A helical minibinder against a DUF4360 protein

The starting design is a 65-residue minibinder that lays two helices across the strands and adjoining loops of its target, a DUF4360 domain-containing protein from Thermomonosporaceae. All structures and binding outcomes here are computed, not measured.

Target sequence: MKNATRTAIAVGAALLLPTLATATAASASIDPPAADAPPVPSKVTIGVETINGSGCPAGTTKVTPSHGNTAFTVTYDKYVAWAGGGAPSTDFRKNCQLSVQVDAPEGYTYAVVGIESRGYAHLEAGATAVRRTNYYFQGNSESQTVTHTLKGPFDDDWRFADKTDTQGRIFKPCGKDRNLNINTELRVDAGDSAKSSFIAMESARGNSVYHLVWKRCD

Starting binder: MTKEEKKGKKITISAIKKLFDEGAKKYSSEEVLDLAMELAKDYREYKEKGNLEKLEKKSEEILNQ

Predicted complex (target, then binder):
């Protein structure tokens, strides 16, 4: 087949017919696309069973599916911790507890694979702020905790992005009606400054995004 | 970020800082928080709708107290 006995090239057009079969090589190149990507259910609803905490007063927090059902977004309208200046002694720490029901068609489950959070902070020199996120499925003992610290001086937007690799993913058990419990905290220590320091979740375009991976249970 | 967008952000943050530092002279702590979050909302609306006048007016009212 490699042989240049195609030197029958003198039969120019006829010999080209066999090599024209190379166009058929295109049929052998049909690799499955990366269609092994996990399916995304077309019907996903989000229920919020509970919202409790000093950082999420009633009527100030929304949870919606986002990114084509590959995530859900939590929008906080009043989630601010502050210390120094005129701050009440209790405002240095705020928390929010969510119990979220993510419903999909039968035969699907999910895990959280990433968290994006954003907001603004103003920290005087010597001040610090902490954002902590803990989440787990109701009835499971296994949880994930992520902590971020900002040190003053700081006067800017902040953004934290965290990913869980394949080994650390916690899937909701198949066939179980388990809420995702999400506990967050914002905390500020003003240090020695008499001026205010604060950390806030900003509500523009969802200030916390929980990225999901879906899988079939079957 | 544009120069105008940077200006709008800077004035908003300055007003919020003044509220947190000095607001207790005039407002309760809940009122301070509500006003600060309203300023942040007005900045978001400016970015979406371009209404810088509303943002500047509210921010300047706070800064000039």
């Amino acid at each position: 087949m490699k042989n240049a006995t195609r030197t029958a090239i003198a039969v120019g057009a006829a010999l080209l017919l066999p090599t024209l079969a190379t166009a058929t090589a295109a049929s052998a190149s049909i690799d499955p696309p990366a269609a092994d990507a996990p399916p995304v259910p077309s019907k996903v609803t989000i229920g919020v069973e509970t919202i409790n905490g000093s950082g999420c007063p009633a009527g100030t927090t929304k949870v919606t599916p986002s990114h084509g059902n590959t995530a859900f977004t939590v929008t906080y309208d009043k989630y601010v911790a502050w210390a120094g200046g005129g701050a009440p002694s209790t405002d240095f720490r705020k928390n929010c507890q969510l119990s979220v029901q993510v419903d999909a068609p039968e035969g699907y489950t999910y895990a959280v694979v990433g968290i994006e959070s954003r907001g603004y902070a103003h920290l005087e020199a010597g001040a610090t702020a902490v954002r902590r996120t803990n989440y787990y499925f109701q009835g499971n003992s296994e949880s994930q905790t992520v902590t971020h610290t900002l040190k003053g001086p700081f006067d800017d937007d902040w953004r934290f992005a965290d990913k869980t690799d394949t080994q650390g993913r916690i899937f909701k058990p198949c066939g179980k009606d388990r809420n995702l419990n999400i506990n967050t905290e914002l905390r500020v220590d003003a240090g020695d400054s008499a001026k205010s320091s604060f950390i806030a979740m900003e509500s523009a375009r969802g200030n916390s995004v929980y990225h999901l991976v879906w899988k079939r249970c079957d | 970020m544009t120069k105008e967008e940077k200006k709008g952000k800077k004035i908003t943050i300055s007003a919020i800082k003044k509220l947190f530092d000095e607001g207790a002279k005039k407002y309760s702590s809940e009122e301070v928080l509500d006003l600060a979050m309203e300023l942040a909302k007005d900045y978001r609306e400016y970015k979406e709708k371009g209404n810088l006048e509303k943002l500047e007016k509210k921010s300047e009212e706070i800064l000039n107290q």

On the binder's first helix, I13 rests on target Y120, I16 on target F198, and F20 on target W82 and F198. Around them, K9 and K17 pair with target aspartates, and D21 hydrogen bonds to target S196. The second helix runs from S29, against target P88, to R44, against target A204. Each new design is made from and compared with the reference, the best design so far, initially this one.

The mutations A24Q and S29I together are predicted to make the binder bind far worse. In the reference, A24 on the first helix grazes target G86 and S29 lies against target P88. The variant has no reliable pose. Larger side chains may crowd this target loop, but the two effects cannot be separated.

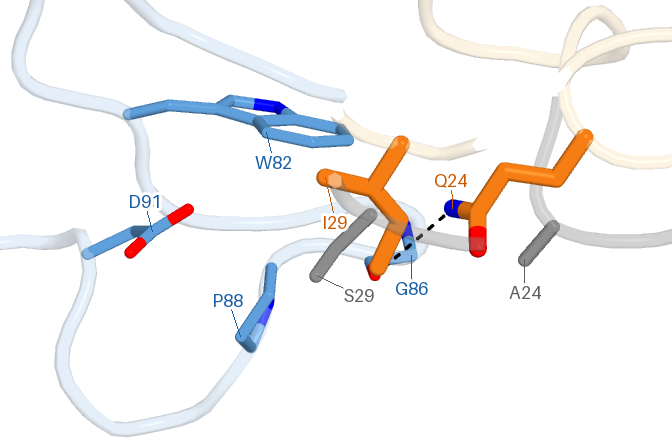
A24Q and S29I near target W82, G86 and P88, with old side chains gray, new ones orange and target residues blue. The close-ups each come from a single predicted structure, whose polar contacts are dashed; the text follows the consensus of the predictions, so the two can differ.

For V32Y, modelling gives severely impaired binding. V32, on the second helix, sits against target W82, and with tyrosine there the binder cannot be placed with confidence. The space beside the indole probably suits a compact side chain better than another ring.

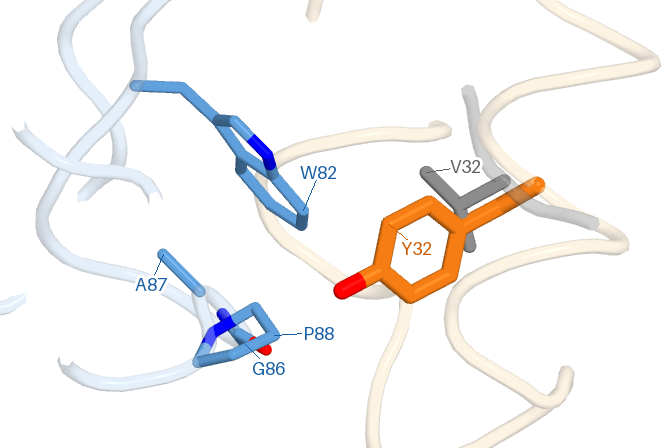
V32Y laid onto the earlier design's pose, beside target W82, G86, A87 and P88.

The design with K17D and M37I has far lower predicted affinity than the reference. K17 lies along target H122 and forms a salt bridge with target D155, while M37 covers target K78 and V80. No dependable complex emerges. Aspartate could repel the former salt-bridge partner, and branched isoleucine could fit less easily than flexible methionine.

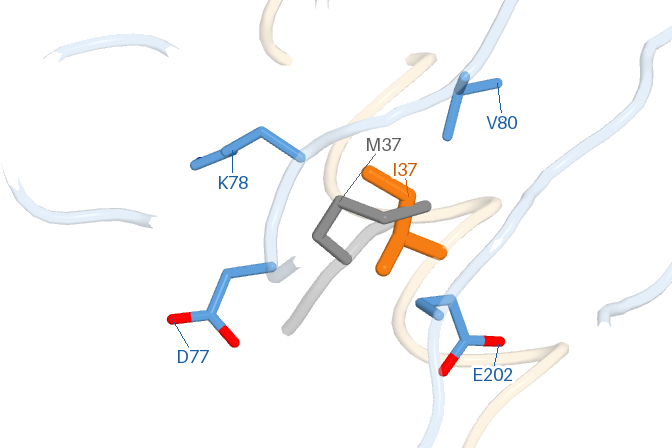
M37I among target D77, K78, V80 and E202.

R44F is expected to weaken binding. The arginine touches target A204, but where the phenylalanine would sit is uncertain. With target D157 and E202 nearby, a rigid hydrocarbon ring may be a poor exchange for a flexible, positive side chain.

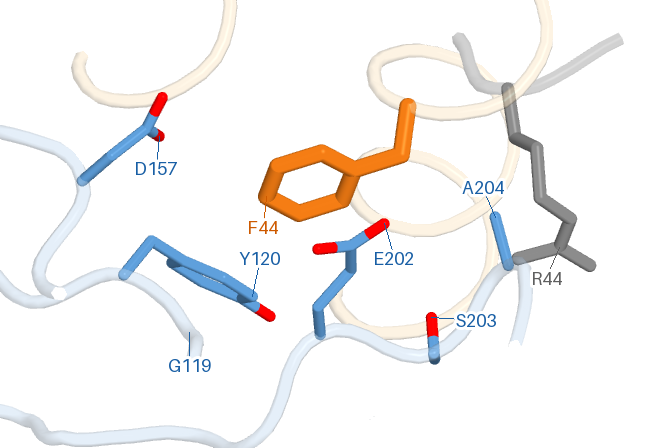
R44F with target Y120, D157, E202 and A204.

The computed result for A24P is essentially unaltered binding. Proline turns alanine's glancing contact into packing against target W82 and G86, while binder F20 loses its backbone hydrogen bond to target G86. Gain and loss may cancel, and the mutation is not carried forward.

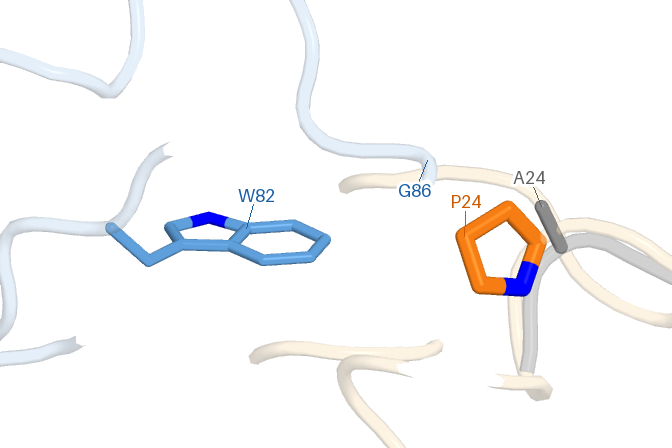
A24P beside target W82 and G86.

With R44Q, predicted affinity falls below that of the reference. Arginine's contact with target A204 gives way to an unresolved pose. Since polar glutamine and aromatic phenylalanine both fall short, the position appears to benefit from arginine's charge or reach.

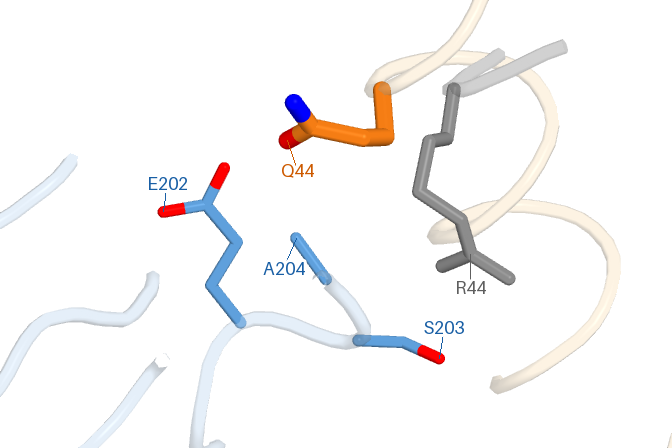
R44Q near target E202, S203 and A204.

Combining F20M with L33A makes the binder bind worse in the prediction. F20 covers target W82 and F198, and L33 on the second helix meets target V80. The variant lacks a trustworthy pose. Trimming both side chains plausibly leaves this hydrophobic patch less well covered, though neither mutation is tested alone.

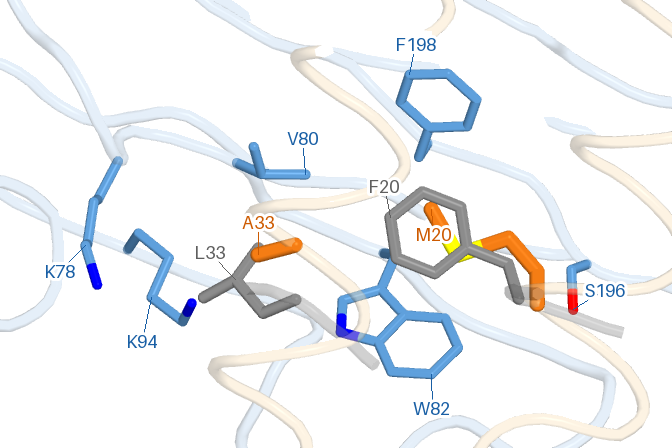
F20M and L33A with target V80, W82 and F198.

Modelling of D34Y indicates impaired binding. D34, on the second helix, forms a salt bridge with target K78. The new arrangement is uncertain, but neutral tyrosine cannot supply that charge pairing, a likely reason for the decline.

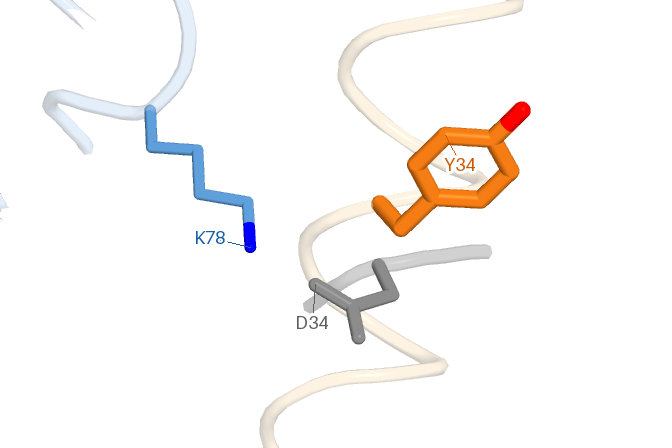
D34Y beside target K78.

The design carrying K9H and D21K has lower computed affinity than the reference. K9 pairs with target D156 and D157, and D21 hydrogen bonds to both the backbone and side chain of target S196. No clear binding mode replaces these contacts. Histidine is shorter than lysine and mostly uncharged, while lysine cannot accept hydrogen bonds as aspartate does, so either mutation could be responsible.

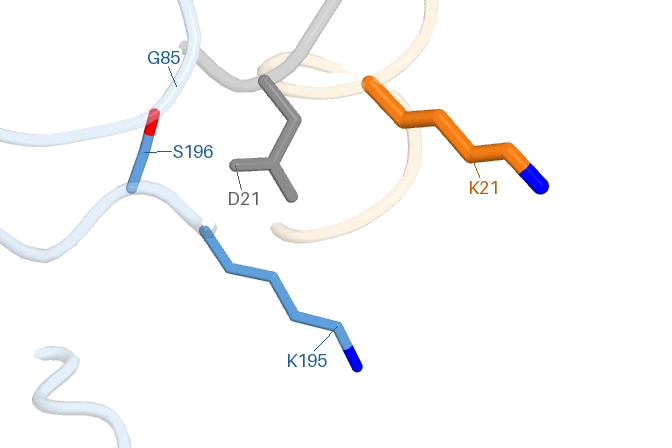
D21K near target G85, K195 and S196.

F20M together with A40Y is predicted to make the binder bind better. Methionine retains the packing on target W82 and F198 and the backbone bond to target G86, and its backbone also bonds to target S196. On the second helix, where A40 has no steady contact, tyrosine reaches target Y120 and E202, and nearby binder R44 gains a salt bridge with target D157. A broader interface is a reasonable explanation, but the credit belongs to the pair. This design becomes the reference.

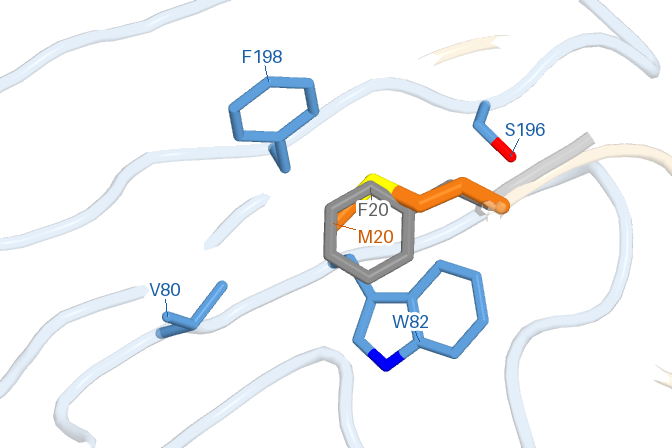
F20M among target V80, W82, S196 and F198.

For I16D, the model returns greatly impaired binding. I16 presses against target F198, and the aspartate variant finds no convincing placement. Burying a carboxylate against a phenyl ring would strip away its water without offering a polar partner.

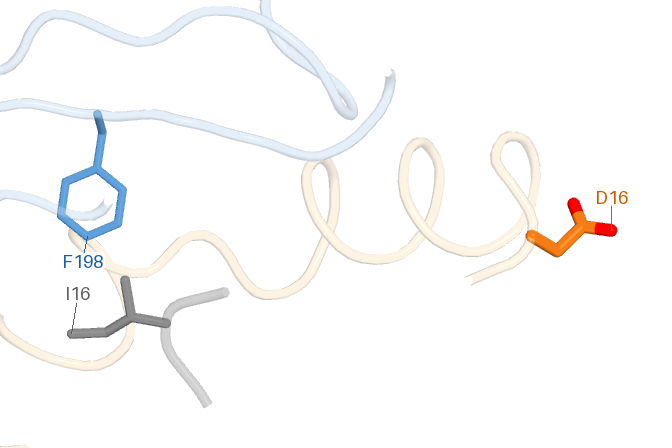
I16D laid onto the earlier design's pose, next to target F198.

The K17Q design has higher predicted affinity than the reference and replaces it. Glutamine gives up the salt bridge with target D155 for hydrogen bonds to target H122, E124 and the backbone of S196. Binder K9 gains a bond to the backbone of target D155 and binder I13 reaches target H122, although M20 loses its bond to target S196. An amide, able both to donate and to accept, seems well matched to this polar cluster.

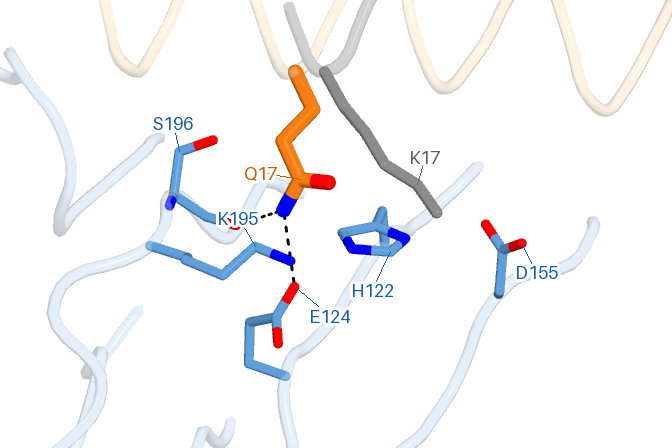
K17Q with target H122, E124, D155 and S196.

I13Y is expected to make the binder bind far better. Isoleucine contacts target Y120 and H122, whereas tyrosine lies against target D155, D156 and F198 and hydrogen bonds to the backbone of D156. Binder Q17 gains packing on target H122, and target K78 gains a salt bridge from binder E30 and packing from binder M37. The benefit probably reflects a broad ring anchored by its hydroxyl. The mutation joins the reference.

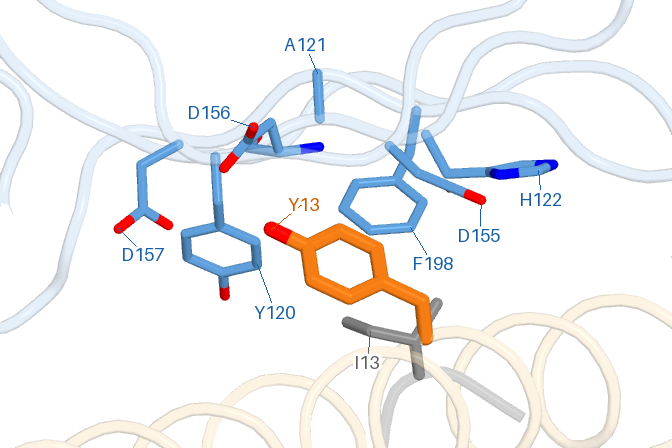
I13Y among target Y120, H122, D155, D156 and F198.

The modelled effect of M20Y with M37D is impaired binding, and the binder adopts a different pose. Tyrosine keeps methionine's contact with target W82 and backbone bond to target G86, but leaves target S196 and F198 for the loop from G86 to P88. Aspartate trades packing on target K78 and V80 for a salt bridge to that lysine. The new contacts apparently do not repay the lost hydrophobic coverage, although each mutation's share is unknown.

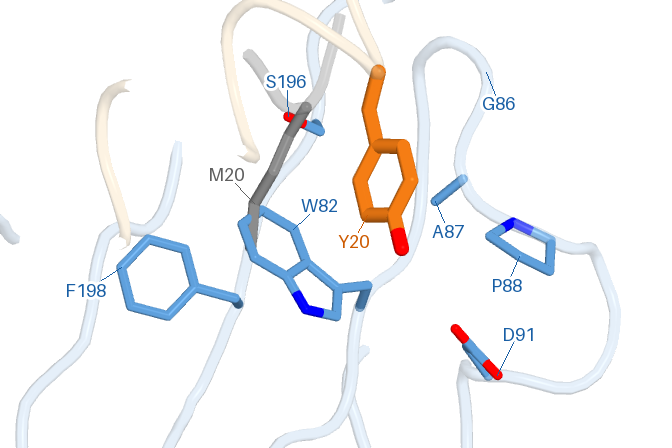
M20Y with target W82, G86, A87, P88 and F198.

With Y13I and M37L, predicted affinity is lower than that of the reference. Isoleucine returns to target Y120 and H122, giving up tyrosine's contacts, while leucine keeps methionine's partners, target K78 and V80. Binder K9 gains packing on target Y120, and binder Y40 shifts its hydrogen bond from target D157 to E202. Given the earlier result for I13Y alone, its reversal is the likelier cause.

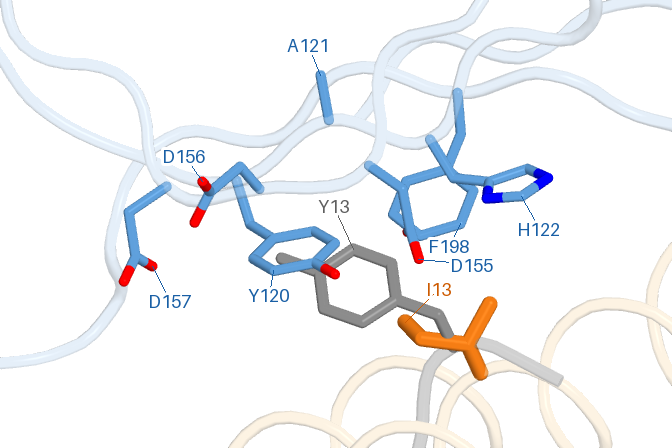
Y13I near target Y120, H122, D156 and F198.

I16Q and Y40F together are predicted to weaken binding. Glutamine still touches target F198, but with a polar group in place of a hydrocarbon. Phenylalanine stays on target Y120 and reaches target F198, while losing tyrosine's contact with target E202 and hydrogen bond to target D157. Binder Y43 gains packing on target Y120, and M20 loses it on target S196. Either the added polarity or the missing hydroxyl could matter, and the reference stands.

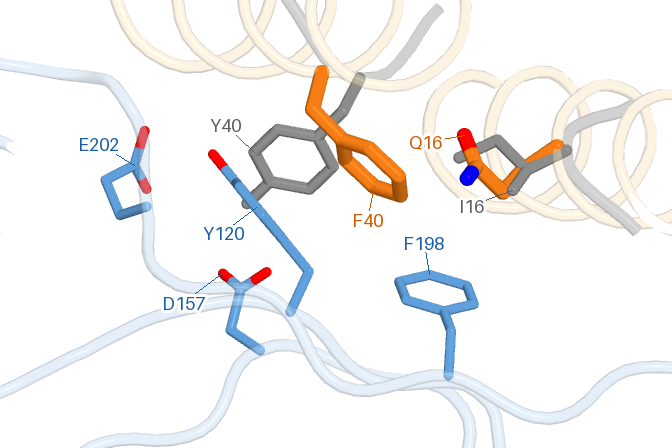
I16Q and Y40F with target Y120, D157, F198 and E202.

The best design overall carries I13Y, K17Q, F20M and A40Y. Its interface is modelled with confidence, and it is predicted to bind far better than the start.

Final binder: MTKEEKKGKKITYSAIQKLMDEGAKKYSSEEVLDLAMELYKDYREYKEKGNLEKLEKKSEEILNQ

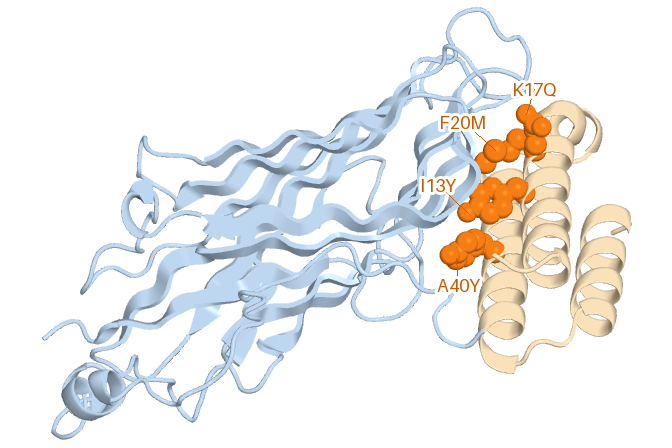
The whole final complex, with the target pale blue, the binder pale orange and the side chains that differ from the start as orange spheres.

The predictions favor a binder that covers target V80, W82 and F198 with nonpolar side chains, here I16, M20, V32, L33 and M37. Beside this patch they favor neutral hydrogen-bonding groups, most clearly tyrosine at binder position 13, reaching the backbone of target D156, and glutamine at 17, between target H122, E124 and S196. Tyrosine at 40 is supported only in combination with other mutations. Around the edge, the favored design keeps K9, R44 and K47 facing target carboxylates, E30 and D34 facing target K78, and D21 bonded to target S196.

The predictions argue against a negative charge at binder position 16, a bulky ring at 32, and the loss of charge at 34 or 44. Less certainly, since the evidence comes from paired mutations, they also discourage enlarging positions 24 and 29 together or thinning the hydrophobic cover over target V80.